Sequential mutations in a nanobody modelled against a PqqD family protein

Target, PqqD family protein from Paludibacteraceae bacterium (possibly one domain of it): MKIRIKSDIALSKTGFVFNPQTGESFSLNPMGSEIFCLLRDGFSTEEVVKIITDRFDVSAHSFSTDLDDFVAMLRRYELTDEA

Starting design, a nanobody (VHH): QVQLVESGGGVVQTGDSLMLSCTVSGHTSSIDAVGWFRQTPRKQREFVAAIRWSGGSTIYGNSVKGRFTVSRDNAKNMVYLRMNSLKPEDTAVYFCAVAVEYYFGLITISPFSYWGQGTQVTVSS

A model of the two together, with the target as the first chain:
């Protein structure tokens, strides 16, 4: 599944994300920041699972669940074009 | 759980400096960062600055970079925003907020979810 990140969302080098339209903000750890960038670059969630599990010792099933929850959080904070 | 109290707001002139304080109390063990935000009527809340609770790294919004400094005093659980070279467009209610960690496996996300009451800063031309 591809996730459309709004084009005006800012991500800092230190992992801070700012939505100028809603005023919502949060921070991400290095893995969260990398996943956010992959989604913004147009990788599907399936591609992100493959990329991350190739680099880290985590199961594809477990990480896929975590990624789905992370994406749900991004939607809650209106960082996707579905709102 | 986490309580935030801002202080230090007031009315100042263009070019003045002002320092805001944020006292952080309550359950602080999962705090990732403290941030400063500001809001004017009819606009969404704007990010101003933030500082990591551990390690002390900082980030600034573009409109305040070079003029504002965020810092903290861990012994007192206080975070400060020093505002120099104030302009009328800095007029707003200033809020401090705490970002608290949530974990999804290896992914950590910390929304700014606890907010102070706000303190008014007014910069006269």
């Amino acid at each position: 599944m591809k996730i459309r990140i709004k084009s005006d969302i800012a991500l800092s080098k230190t992992g801070f994300v700012f939505n100028p339209q809603t005023g919502e903000s949060f921070s991400l750890n290095p893995m969260g920041s990398e996943i956010f960038c992959l989604l913004r670059d147009g990788f599907s969630t399936e591609e992100v699972v493959k990329i991350i599990t190739d680099r880290f010792d985590v199961s594809a099933h477990s990480f896929s669940t975590d990624l789905d929850d992370f994406v749900a959080m991004l939607r809650r904070y209106e960082l996707t074009d579905e709102a | 759980q986490v309580q935030l109290v801002e202080s230090g707001g007031g009315v100042v002139q263009t070019g003045d400096s002002l320092m805001l304080s944020c006292t952080v109390s309550g359950h602080t063990s999962s705090i990732d960062a403290v941030g400063w935000f500001r809001q004017t009527p009819r606009k969404q809340r704007e990010f101003v600055a933030a500082i990591r609770w551990s390690g002390g790294s900082t980030i600034y919004g573009n409109s305040v970079k070079g003029r504002f400094t965020v810092s903290r005093d861990n012994a007192k659980n206080m975070v400060y925003l020093r505002m120099n070279s104030l302009k009328p467009e800095d007029t707003a209610v200033y809020f401090c907020a705490v970002a608290v960690e949530y974990y999804f496996g290896l992914i950590t996300i910390s929304p700014f979810s606890y907010w102070g009451q706000g303190t008014q800063v007014t910069v006269s031309s």

Residues are numbered sequentially along each chain as shown, not by an antibody numbering scheme. All structures and outcomes below were computed by a model that judges the interface; none was measured, and whether any of these designs binds in reality is unknown.

The site on the target combines an exposed strand with two helices. The strand residues F16 and F18 and the stretch S25, F26, S27 and L28 form one side, leading into the loop residue N29. M31, G32 and I35 lie on one helix, and F63, D66, L67, D69, F70, M73, L74 and Y77 on another. The surface is largely greasy and aromatic, with acidic D66 and D69 at one edge and the polar backbone of the strand at the other.

In the starting design, CDR3 covered most of this surface. Its F104 lay against D66, D69, F70 and M73, I107 against I35 and F70, and I109 against F26, L28 and M73, while the backbones of T108, S110 and F112 paired with those of target N29, S27 and S25. CDR1, CDR2 and framework residues F37, Q44 and F47 reached the target's F16 end. Each trial below was made from the best design so far and compared with it.

Trial 1 tested D32N in CDR1. The variant was a poorer predicted binder, so the starting design was kept. D32 had hydrogen-bonded to target S27, and N32 still did. The two side chains are nearly the same size, so the loss of the negative charge is the likeliest reason, although the contacts show no partner for that charge.

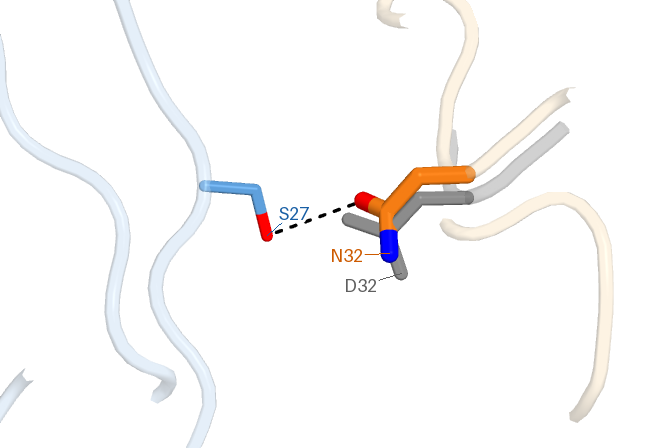
D32N in close-up beside target S27, with the old side chain in gray, the new one in orange and the target in blue. In every panel, a dashed line is a polar contact in that particular model; the text follows the consensus of the predictions, so the two can differ.

Trial 2 tested I59T in CDR2. It was predicted to bind more tightly and became the best design so far. I59 had rested on target S12 and F16. T59 gave up S12, kept F16, reached F18 and formed a hydrogen bond to T14. The hydroxyl of threonine allows such a bond where isoleucine has nothing to offer, which may account for the predicted gain.

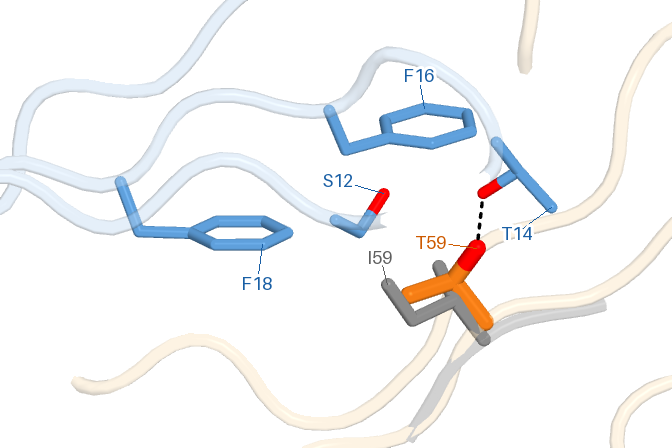
I59T in close-up, with target residues S12, T14, F16 and F18.

Trial 3 joined A33L in CDR1 to F112Y in CDR3. The pair gave a further predicted gain and was carried forward. A33 had sat against target F16, whereas L33 only grazed S27. Y112 kept its backbone pairing with S25 and its contact with F26, but moved off F16, which F37 and F47 of the binder now covered. Q44 exchanged a hydrogen bond to the backbone of Q21 for contact with F18, and D32 lost its hydrogen bond to S27. The gain may reflect this regrouping of aromatic side chains around F16, but the trial cannot say which mutation was responsible.

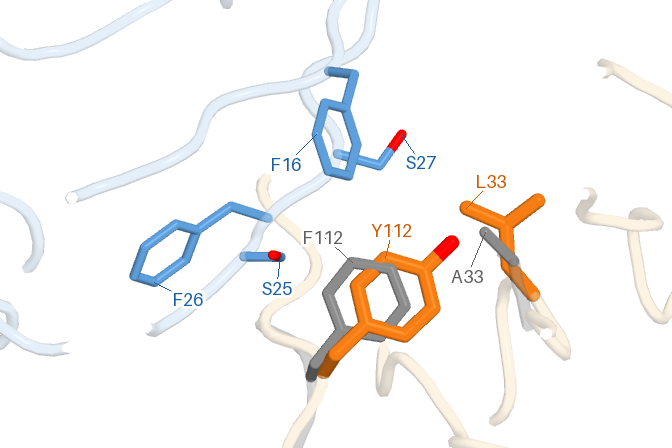
A33L + F112Y in close-up, with target residues F16, S25, F26 and S27.

Trial 4 tested Y102V + F104L, both in CDR3. The variant was predicted to bind far more weakly and was set aside. V102 still touched target M73, as Y102 had. L104 held on to D69 and F70 but lost D66 and M73. Nearby, I107 lost F63, I109 lost F70, and T108 lost its side-chain hydrogen bond to N29. Replacing two broad aromatic rings with smaller side chains probably left this helix less well covered, though the two changes cannot be separated.

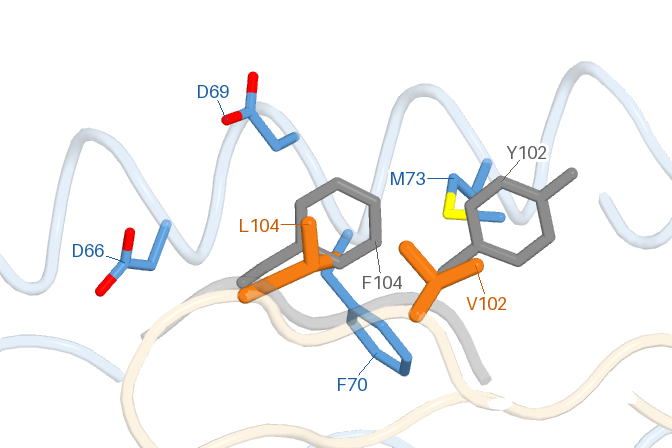
Y102V + F104L in close-up, with target residues D66, D69, F70 and M73.

Trial 5 tested S113V, near the end of CDR3. The result was a predicted loss, and the best design so far stood. S113 had made no lasting contact with the target, and V113 did little more than brush Y77. A greasy side chain that finds so little to cover would stay largely exposed to water, which may be why it did not help.

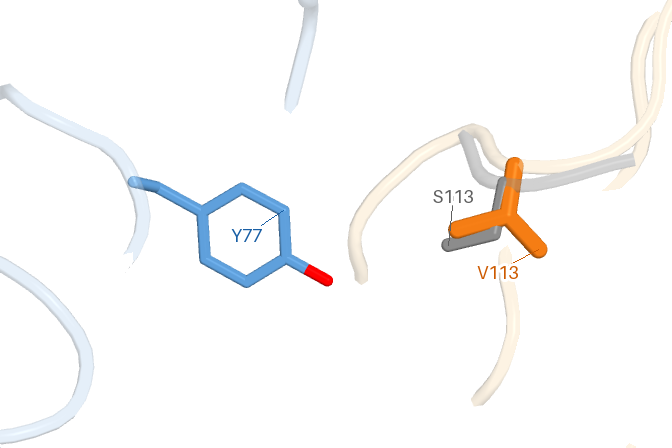
S113V in close-up beside target Y77.

Trial 6 tested Y112D in CDR3. A large predicted loss followed, and Y112 was retained. Y112 had lain against target S25 and F26 while its backbone paired with S25. The model could not place D112 reliably, so its contacts are unknown. A small, negatively charged side chain is a poor substitute for an aromatic ring beside F26, which is the probable reason.

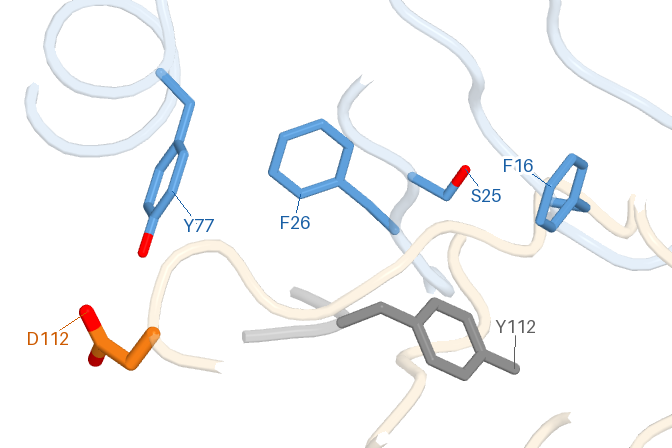
Y112D, with the variant laid onto the earlier design's pose, near target residues F16, S25, F26 and Y77.

Trial 7 tested I107H + S113E in CDR3. This double variant was a far poorer predicted binder and was not carried forward. I107 had been nestled among target I35, F63 and F70, while S113 had touched nothing steadily. Neither new residue could be positioned with any certainty. Histidine is more polar than isoleucine and would suit that greasy pocket badly, but the glutamate may have contributed too, and the trial does not divide the blame.

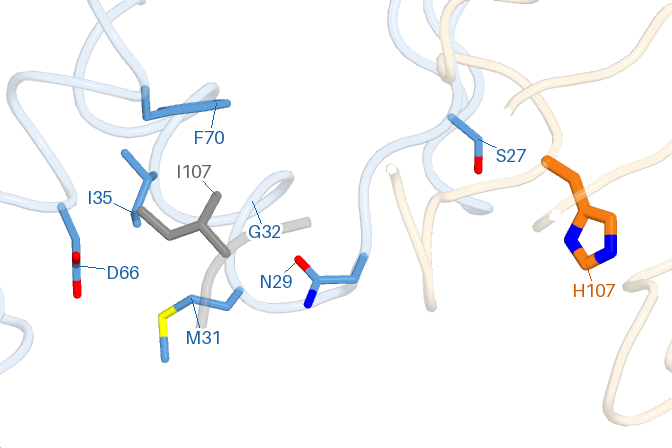
I107H, with the variant laid onto the earlier design's pose, near target residues S27, N29, M31, G32, I35, D66 and F70.

Trial 8 tested G105K in CDR3. It was predicted to bind far more weakly, so glycine stayed. On contacts alone this is surprising: G105 had only skimmed target D66, while K105 formed a salt bridge with D66 and a hydrogen bond to S62. Elsewhere, T108 lost its side-chain hydrogen bond to N29 and P111 its contact with M73. Glycine is the most flexible residue, and a long side chain in its place may have strained the loop by more than the new charge pairing repaid.

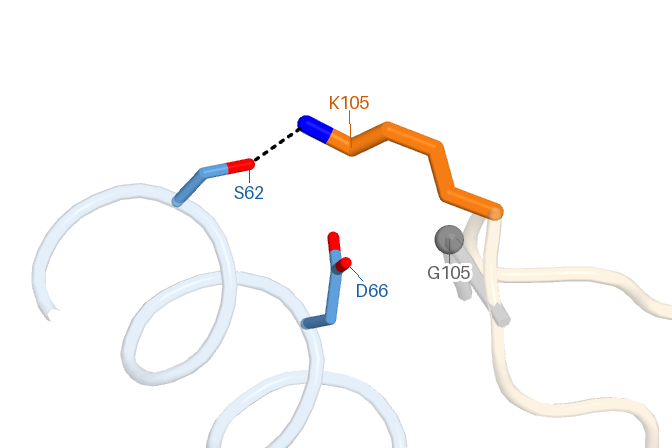
G105K in close-up, with target residues S62 and D66.

Trial 9 tested S110F in CDR3. The outcome was a predicted loss, and S110 was kept. The backbone pairing with target S27 survived, and F110 also covered S27 with its ring. Around it, F37 let go of S25, I107 of F63 and I109 of F70, although F47 gained T14 and I107 gained G32. The bulk of phenylalanine may have nudged its neighbors out of place.

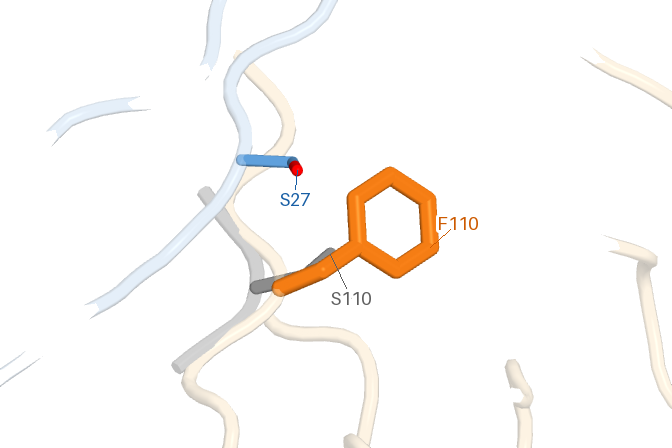
S110F in close-up beside target S27.

Trial 10 tested S110T at the same position. This milder change gave a large predicted loss, heavier than that of phenylalanine, and was not adopted. T110 kept the backbone pairing with target S27 and added side-chain contact there, while F37 lost S25 and P111 lost M73. Both replacements are larger than serine, but size cannot explain why the smaller of the two fared worse, and the contacts do not settle it.

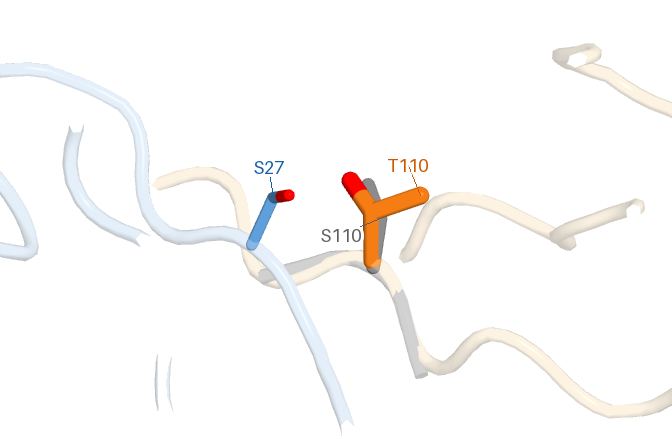
S110T in close-up beside target S27.

Trial 11 joined L33N in CDR1 to I109L in CDR3. The variant was predicted to bind about as well as the best design so far, which was left unchanged. N33 grazed target S27 just as L33 had, and L109 kept every neighbor of I109: F26, L28, F70 and M73. Y112 gained F16, while I107 lost F63 and P111 lost M73. Leucine and isoleucine are equally greasy and similar in size, which fits the level result, but one change could be masking the other.

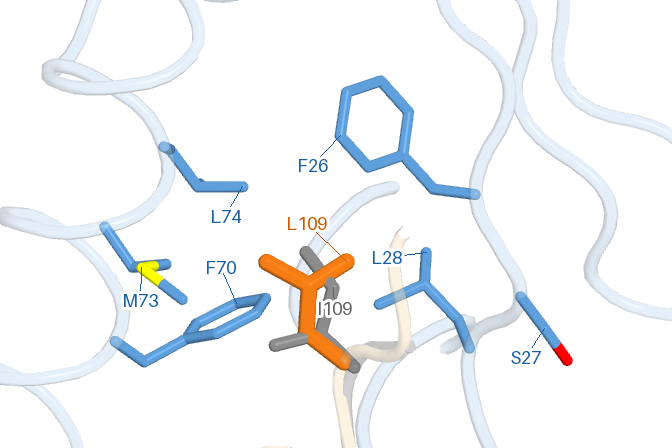
I109L in close-up, with target residues F26, S27, L28, F70, M73 and L74.

Trial 12 tested F104W in CDR3. It was a far poorer predicted binder, and F104 was retained. W104 touched the same target residues as F104 had, namely D66, D69, F70 and M73. P111 lost M73, but that also happened in trial 11 without a net loss. The extra size of tryptophan is the plainest suspect, since aromatic character was preserved.

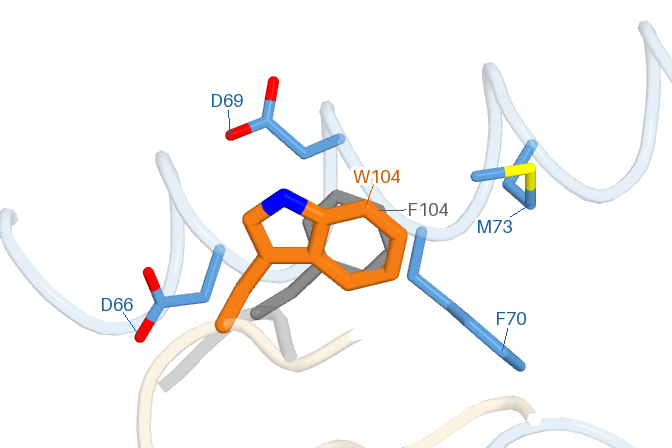
F104W in close-up, with target residues D66, D69, F70 and M73.

Trial 13 tested P111L in CDR3. A large predicted loss resulted, and the proline stayed. P111 had rested against target F26, M73 and Y77. The model gave no trustworthy placement for L111. Because leucine is also greasy, the missing ingredient may be the rigidity that proline gives the loop.

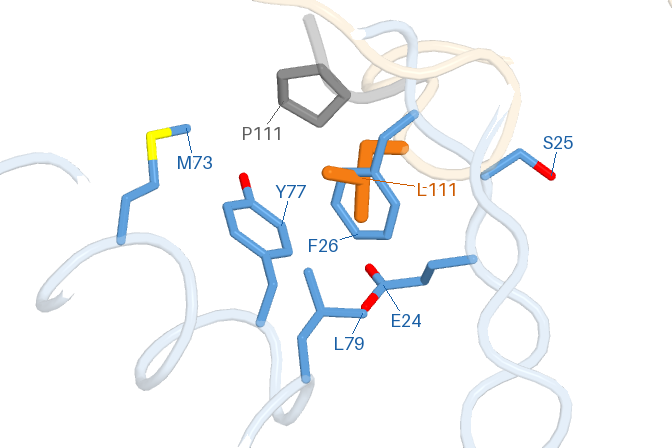
P111L, with the variant laid onto the earlier design's pose, near target residues E24, S25, F26, M73, Y77 and L79.

Trial 14 tested T108E in CDR3. The variant was predicted to bind far more weakly and was dropped. E108 kept the backbone hydrogen bonds to target N29 and still lay against that residue, but the side-chain hydrogen bond of T108 was gone. Burying a negative charge at an interface is costly, and nothing among the contacts offered to balance it.

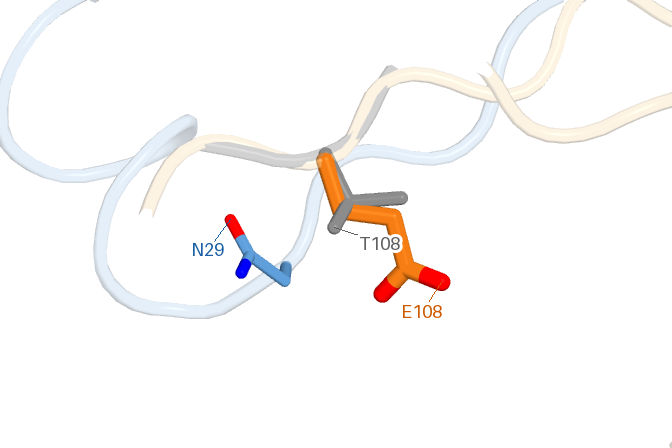
T108E in close-up beside target N29.

Trial 15 tested T108L at the same position. This one was a better predicted binder and became the best design so far. L108 gave up the same side-chain hydrogen bond to target N29 that E108 had, and likewise kept the backbone bonds and the contact with N29. Losing that bond therefore cannot by itself explain the failure of glutamate. An uncharged, greasy side chain appears to be the better fit here, and I107 also gained contact with D66.

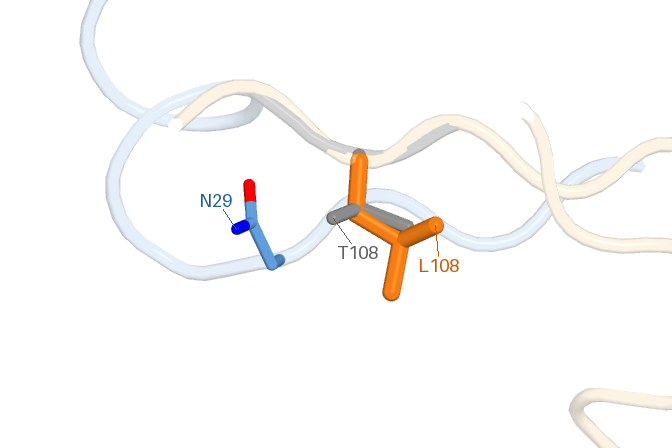
T108L in close-up beside target N29.

Trial 16 tested L106S in CDR3. It brought another predicted gain and was carried forward. S106 kept what L106 had: a hydrogen bond from its backbone to target N29, and contact with M31. The contacts do not show where the improvement came from. Perhaps the leucine was partly exposed, where a small polar residue would be more at ease.

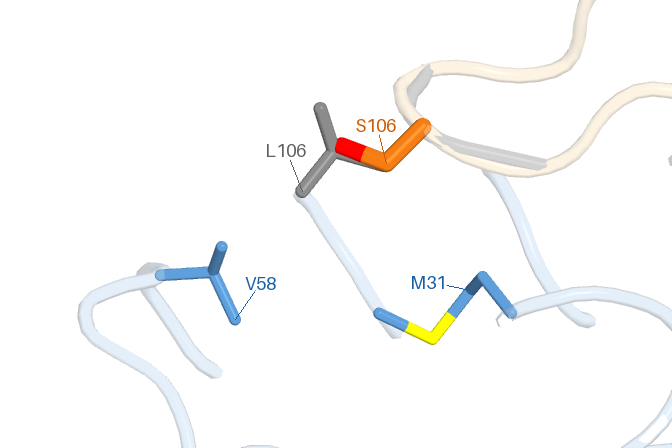
L106S in close-up, with target residues M31 and V58.

Trial 17 tested L33T in CDR1. The result was a large predicted loss, and L33 was kept. T33 skimmed target S27 exactly as L33 had, so the contacts give no explanation. Polarity alone is not a safe answer either, because asparagine at this position, paired with I109L, had held level.

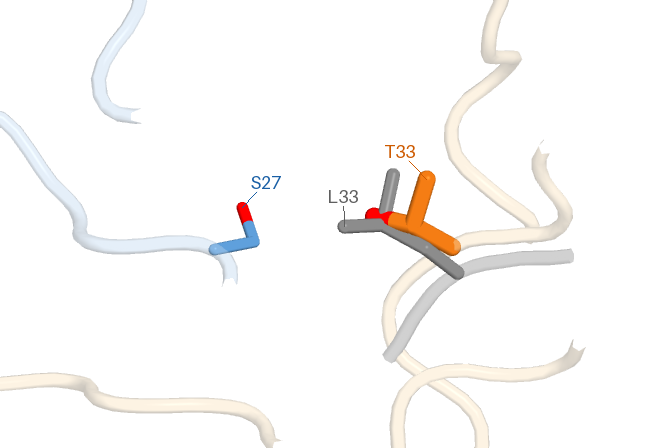
L33T in close-up beside target S27.

Trial 18 tested I107L in CDR3. The variant was predicted to bind more weakly, and isoleucine remained. L107 stayed against target I35 and F70 and picked up M31, but lost D66. The two side chains differ only in shape, so the pocket may be selective about where the bulk sits.

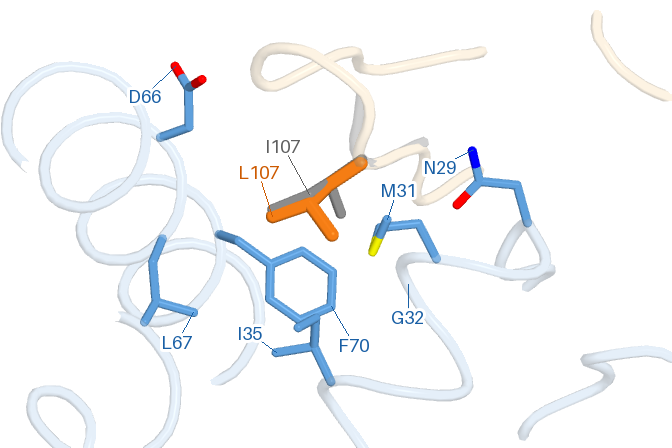
I107L in close-up, with target residues N29, M31, G32, I35, D66, L67 and F70.

Trial 19 tested L108F in CDR3. It was a poorer predicted binder, and L108 was kept. F108 retained the backbone hydrogen bonds to target N29 and the contact with that residue, so nothing listed separates the two. The larger, flat ring may simply fit less well than leucine.

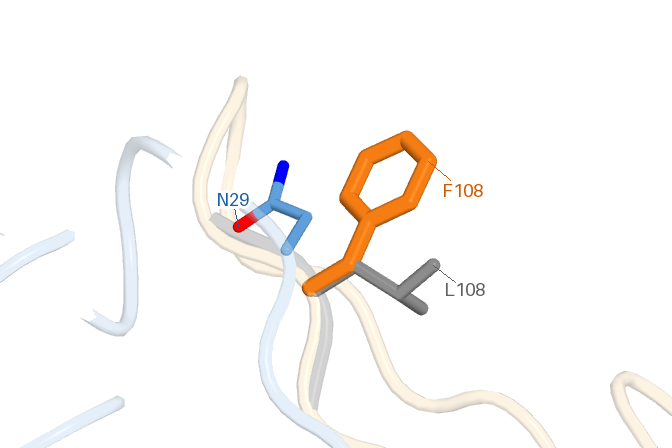
L108F in close-up beside target N29.

The overall best is therefore the design from trial 16, which carries A33L, I59T, L106S, T108L and F112Y and is a far better predicted binder than the starting nanobody: QVQLVESGGGVVQTGDSLMLSCTVSGHTSSIDLVGWFRQTPRKQREFVAAIRWSGGSTTYGNSVKGRFTVSRDNAKNMVYLRMNSLKPEDTAVYFCAVAVEYYFGSILISPYSYWGQGTQVTVSS

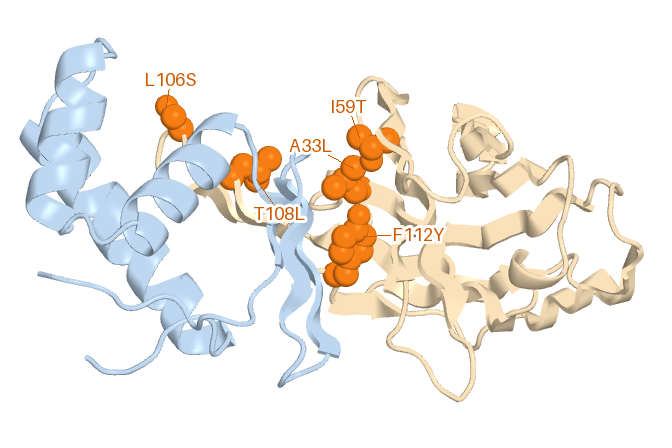
The whole final complex, with the target in pale blue, the binder in pale orange and the side chains that differ from the start as orange spheres.

In this final model, CDR3 carries the interface, helped by framework residues F37, Q44 and F47 around target F16, F18 and S25. T59 and L33 no longer appear among the clear contacts, so their value is harder to read from the structure.

The predictions favor a binder that lays a mostly greasy CDR3 over the target's strand and helices while pairing its backbone with S25, S27 and N29. Position 104 favors phenylalanine beside D66, D69, F70 and M73: tryptophan was much worse, and so was leucine, though that came with Y102V. Position 107 favors isoleucine against I35 and F70. Leucine lost ground there, and histidine lost far more alongside S113E. At 109, a branched greasy residue suits F26, L28, F70 and M73; leucine held level with isoleucine, but only in company with L33N.

Next to N29, position 108 favors leucine over threonine and phenylalanine, and a negative charge is best avoided. Position 106 can be a small polar serine. Position 110 favors serine, with both larger replacements predicted to be worse. Position 112 favors an aromatic residue beside S25 and F26. Tyrosine arrived with A33L, so its edge over phenylalanine is unproven, but aspartate was clearly disfavored. The loop also seems to need G105 and P111 as they are, and the lysine at 105 is a reminder that a new salt bridge does not guarantee a better predicted binder.

Outside CDR3, the predictions favor threonine over isoleucine at 59 and aspartate over asparagine at 32. Leucine at 33 is preferred to threonine, for reasons the contacts leave open. At 113, where serine makes no steady contact, adding valine did not help. Overall, the predictions favor well-fitted greasy side chains over the helices and an undisturbed backbone along the strand, and they warn against charge or extra bulk where the loop is already closely packed.